Substitutions in a minibinder against a thiamine-binding protein domain

A proline in a loop between two strands marked the site on this target, a thiamine-binding protein domain-containing protein. A methionine followed it, and a helix lay alongside.

Target sequence: MAVVEVSIIPIGTETPSLSRYVAECHRVLQKAEGVKYQLTPMNTILEGELDKILSLVRELHEVPFRAGVQRVVTSVKIDDRRDKHLTMQGKVKAVEEKLKSAF

Starting binder, 83 residues: GREARLEEYIQFQRRVTRAEGYSEEEIEEHIARIRVSPDMTIMLMVLIYLSNGEIDEAEKFLRRFGSLISDEALHWEVIKEYQ

Folding the sequences together gives this model.
């Protein structure tokens, strides 16, 4: 599981469709499966499996181009921690599954 | 006027981004983009209110700052989808 911050900044944005591409990106986020998202005033926070997140970011990056933008700078910050919570969570799950199987 | 409304919107954006914990450098870059065009951030704020279930707040926000954007009808269309 990873937490990712993504910012998509169109460059040279004199087109009347700036608001439209934001709305389209949100529709892409709403349809995404297996990824949680939270909009913030300056970026979007994504949580989920990294491969799914990166595929989603690639799709979001394309949206401004469909709306007529000619240059996009996309920033991605990946926080992917595997050293602590996986061990603890796996241990708790194994205990819970053993309790279920006793029935 | 428009200039006064834009400054009011910028002050609003400073408050919300500062509350989110962004650095002054990040906030100033954000504000600089708003001065070029506030349209993108206004749609984003509408969507934030709507995603939080705050439809009345989205409407109040758009009534307050809608004069700053070029495609106000699109923003109202988005709000209607949540009603």

The binder's first two helices flanked the target's Pro41 and Met42, its third reached from that loop to the target helix bearing Ser19, Val22 and His26, and its fifth met that helix's polar residues. All structures were predicted, and every outcome was computed from them rather than measured. Each trial modified the best design up to that point, the incumbent, and was compared with it.

Trial 1. p.Ser51Asp brought a large predicted gain. In the binder's third helix, serine had found no steady partner, whereas aspartate lay against the target's His26 and Tyr37 and hydrogen-bonded to both. Its longer reach and two accepting oxygens probably suited this pair of donors. The variant became the incumbent.

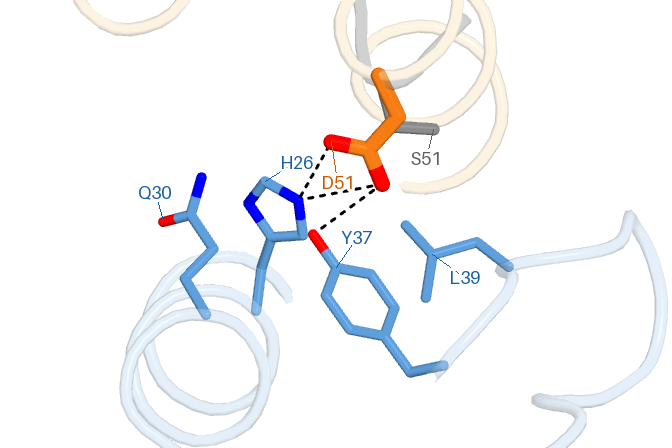
p.Ser51Asp near target His26 and Tyr37, with the old side chain gray, the new one orange and target residues blue. Only one of the repeated predictions is pictured each time, with dashes for its possible hydrogen bonds; the description keeps to bonds found in a majority of the models.

Trial 2. p.Leu44Arg produced a predicted loss and was set aside. The third-helix leucine had rested against target Leu39 and Pro41. Arginine instead hydrogen-bonded to the target's Thr44 and the backbone of its Thr40 and Asn43. The binder also moved, losing contacts with target Ser19 and Val22, which may have outweighed the new bonds.

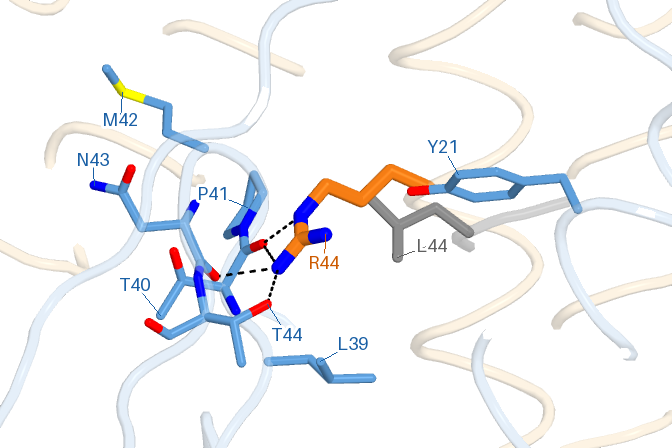
p.Leu44Arg near target Thr40, Asn43 and Thr44.

Trial 3. With p.Ile48Asn came a large predicted loss. Isoleucine, one helical turn further on, had covered target Leu39, Thr40 and Pro41. Asparagine offered only a hydrogen bond to target Gln38, and binder Leu44 lost touch with the proline. One polar bond was apparently poor compensation for that nonpolar packing.

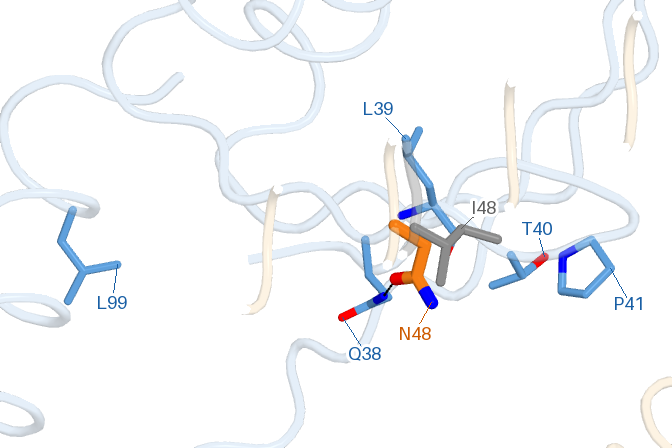
p.Ile48Asn near target Gln38, Leu39 and Pro41.

Trial 4. p.Ala19Leu + p.Leu47Ala + p.Ile48Leu also gave a large predicted loss. Binder position 19 still touched target Lys98. Shortening Leu47 removed its contact with target His26 and left it grazing Val22, while Leu48 exchanged target Pro41 for Val95 and Leu99 as the binder repositioned. Thinner central packing was a plausible cause, but no substitution could be blamed individually.

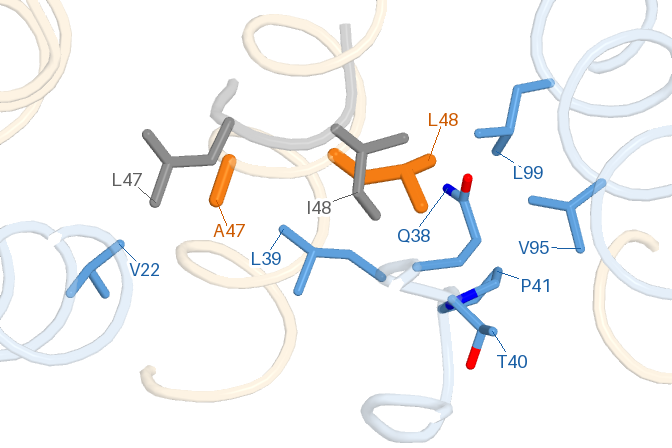
p.Leu47Ala + p.Ile48Leu near target Val22, Leu39 and Pro41.

Trial 5. p.Leu74Glu left the prediction essentially unchanged, and the incumbent stayed. In the fifth helix, leucine had leaned on target Ser19 and Arg20. Glutamate formed a salt bridge with the arginine, but the hydrogen bonds from binder Asp39 and His75 to Ser19 disappeared. These effects may have cancelled.

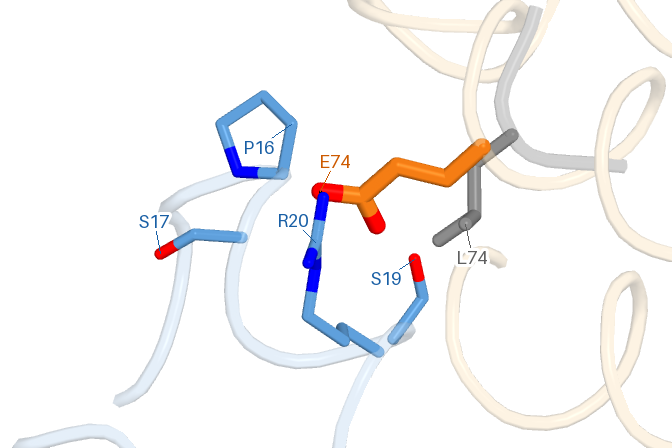
p.Leu74Glu near target Ser19 and Arg20.

Trial 6. A predicted loss followed p.Asp39Leu. Aspartate, early in the third helix, had made a backbone hydrogen bond with target Ser19; leucine met target Pro10 and Pro16 instead. The binder settled differently, and its Met40 left target Tyr21 and Val22. The new hydrophobic contact seemed to come at the expense of existing ones.

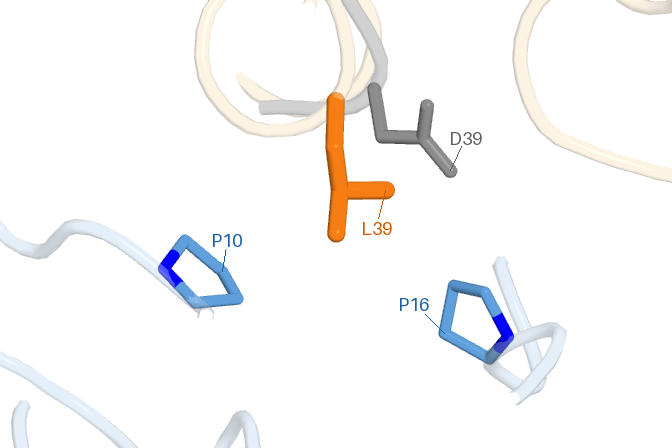
p.Asp39Leu near target Pro10 and Pro16.

Trial 7. p.Met43Asp caused a large predicted loss. This third-helix methionine had spanned target Ser19, Val22 and Ala23. Aspartate no longer reached the alanine, and binder Asp39, Met40 and Leu74 each lost a contact with the same helix. A carboxylate is costly to strip of water, and this largely nonpolar patch probably offered little in return.

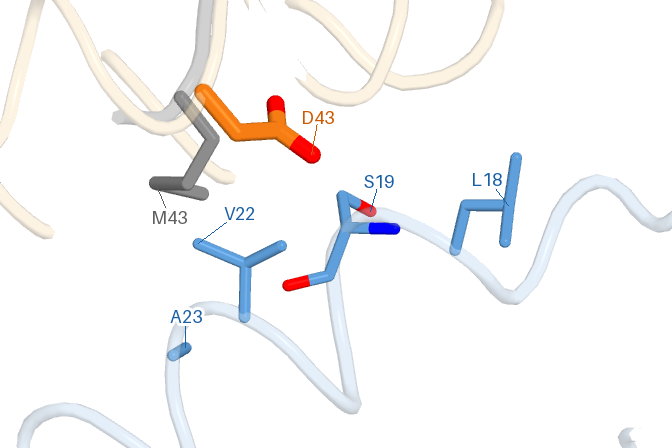
p.Met43Asp near target Ser19, Val22 and Ala23.

Trial 8. p.Met45Ile + p.Leu74Phe + p.Glu81Leu made no appreciable predicted difference and was not kept. Binder Ile45 retained target Pro41 but not Leu99, Phe74 added contact with target Ala23, and Leu81 gave up the salt bridge to target Arg27. That bridge looked dispensable here, although opposing effects could have been hidden.

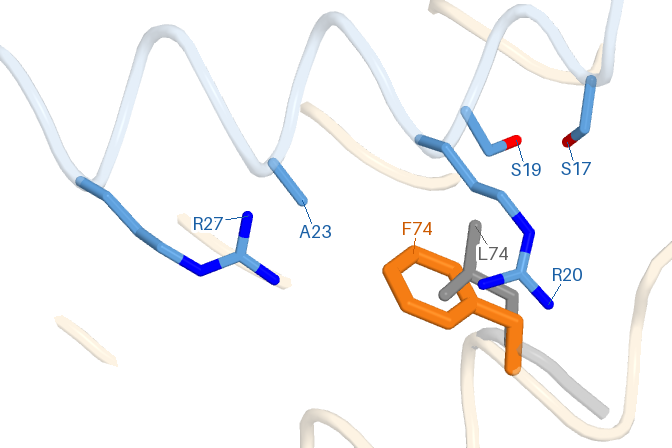
p.Leu74Phe near target Ser19, Arg20 and Ala23.

Trial 9. For p.Phe12Gln, the predicted loss was large. The first-helix phenylalanine had nestled against Leu99, Ala102 and Phe103 at the target's C-terminal end. Glutamine held none of them, and the displaced binder lost contacts with target Ser19 and Val22. The ring may have steadied the whole arrangement from this outlying hydrophobic patch.

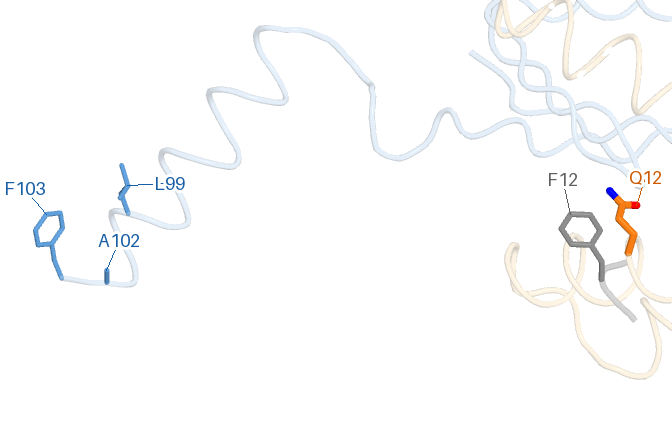
p.Phe12Gln near target Leu99, Ala102 and Phe103.

Trial 10. p.Ser37His was neutral in the prediction and was not retained. The serine, in a binder loop, had only brushed target Leu18. Histidine pressed against it and hydrogen-bonded to the backbone of target Thr15. Such peripheral contacts may have been too exposed to add much.

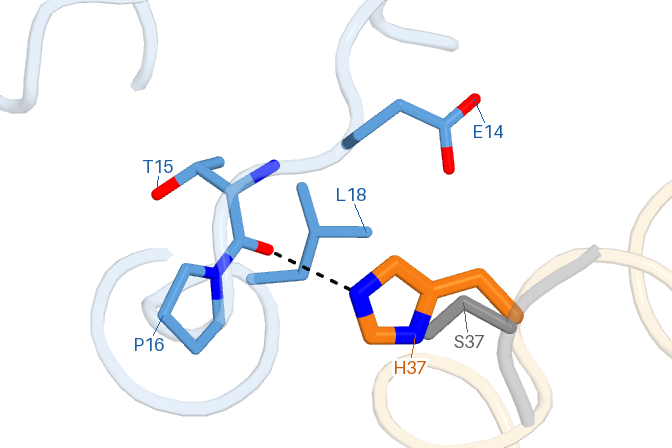
p.Ser37His near target Thr15 and Leu18.

Trial 11. Neither a predicted gain nor a loss emerged from p.Met40Phe, so the methionine remained. It had touched target Pro10, Tyr21 and Val22 from the third helix; phenylalanine kept Val22 and traded the others for Leu18. Either large hydrophobic side chain apparently served.

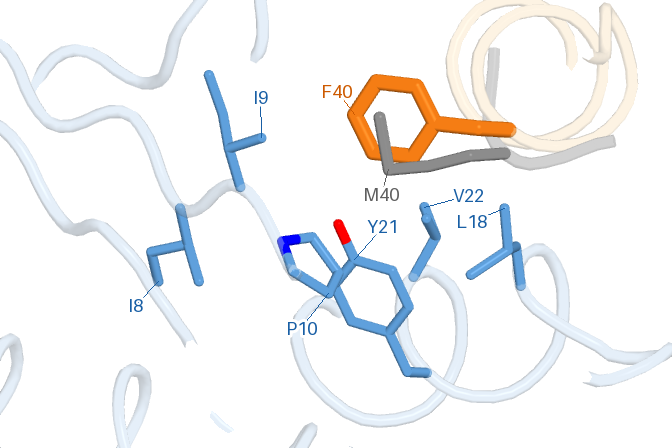
p.Met40Phe near target Leu18, Tyr21 and Val22.

Trial 12. p.Arg15Phe + p.Leu47His + p.Ile48Met led to a large predicted loss. Binder Phe15 lacked the arginine's hydrogen bond to the backbone of target Ala102. His47 bonded to target His26 but left Val22, while Met48 preserved the isoleucine's partners. As in trial 4, packing between position 47 and the valine had suffered, though the accompanying substitutions again obscured the cause.

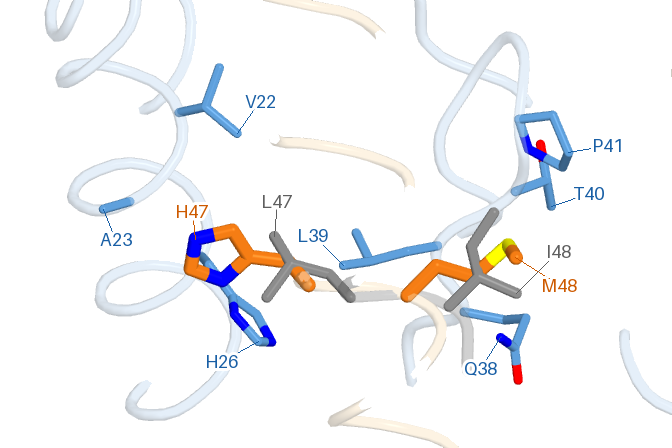
p.Leu47His + p.Ile48Met near target Val22, His26 and Pro41.

Trial 13. The prediction hardly moved with p.Asn52Phe, and the incumbent stood. This third-helix position switched its contact from target Glu96 to Gln38. Both partners were polar and presumably gave an aromatic ring little to bury.

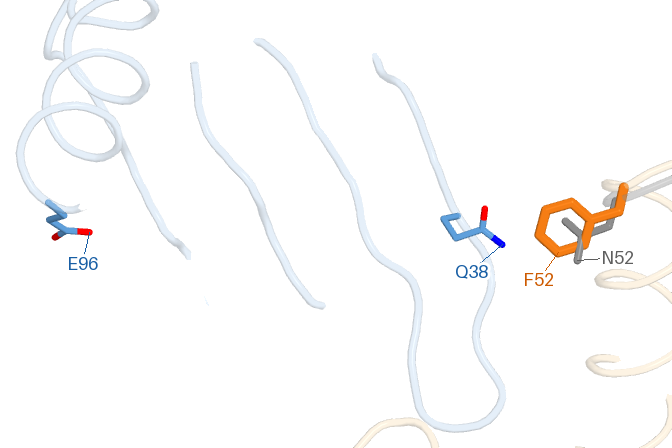
p.Asn52Phe near target Gln38 and Glu96.

Trial 14. p.Leu44Arg + p.Tyr49Asn + p.Ser70Asp yielded a predicted gain and became the incumbent. Binder Arg44 again replaced nonpolar packing with hydrogen bonds to target Thr40, Asn43 and Thr44, but now the binder held its place and its Leu47 also reached target Leu39. Tyr49 had merely skimmed target Leu99 and Phe103, and neither Asn49 nor the loop residue Asp70 had a steady partner. Since arginine alone had fared worse, one or both companions evidently mattered, for reasons their contacts did not reveal.

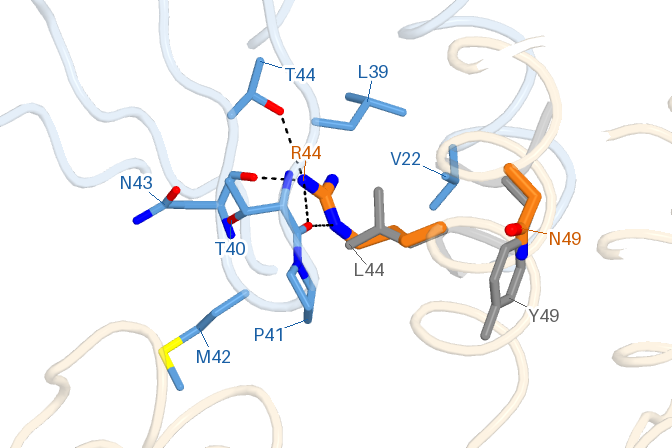
p.Leu44Arg + p.Tyr49Asn near target Thr40, Asn43 and Thr44.

Trial 15. p.Gln13Met + p.Asp51Leu + p.His75Ala incurred a large predicted loss. Binder position 13 still only grazed target Pro41. Leu51 touched target His26 and Leu39 but could not reproduce the aspartate's hydrogen bonds, and Ala75 forfeited the bond to target Ser19. Trial 1 made position 51 the leading suspect, though its share was not isolated.

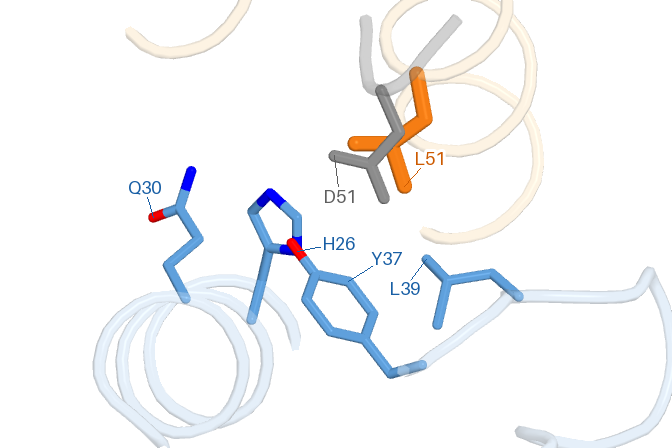
p.Asp51Leu near target His26, Tyr37 and Leu39.

Trial 16. p.Thr17Lys resulted in a large predicted loss. Both side chains met target Met42 from the first helix, and the only contact lost was between binder Leu47 and target Val22. A long, charged residue may have sat poorly beside the methionine, but the contacts did not account for so large an effect.

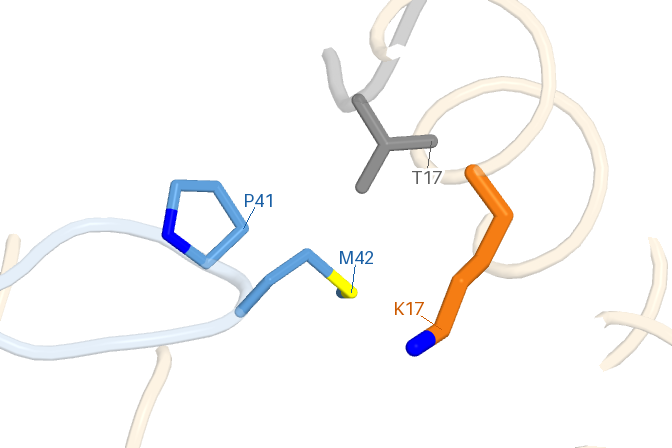
p.Thr17Lys near target Pro41 and Met42.

The best design overall came from trial 14 and carried p.Leu44Arg + p.Tyr49Asn + p.Ser51Asp + p.Ser70Asp. It showed a large predicted gain over the start, with a confidently modelled interface.

Final binder: GREARLEEYIQFQRRVTRAEGYSEEEIEEHIARIRVSPDMTIMRMVLINLDNGEIDEAEKFLRRFGSLIDDEALHWEVIKEYQ

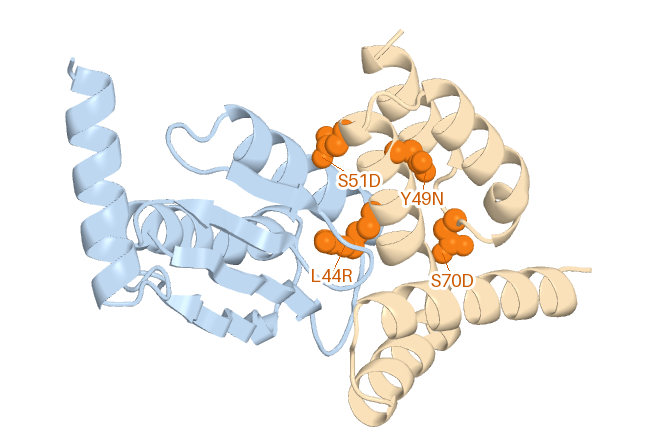
The final complex, with the target pale blue, the binder pale orange and side chains differing from the start as orange spheres.

The predictions favored a hydrophobic centre with well-placed polar partners around it. On the binder, that meant Met43 over target Val22 and Ala23, Ile48 over Leu39 and Pro41, and Phe12 against the C-terminal patch, with Leu47 probably contributing too. Aspartate at binder position 51, accepting hydrogen bonds from target His26 and Tyr37, gave the clearest improvement. Arg44 suited the target's loop only when accompanied by Asn49 and Asp70. Binder positions 37, 40, 52 and 74 tolerated the alternatives tried without benefit. The predictions argued against short polar side chains at 43 and 48, glutamine at 12, lysine at 17 and leucine at 39, and against new contacts that drew the binder away from the target's Val22.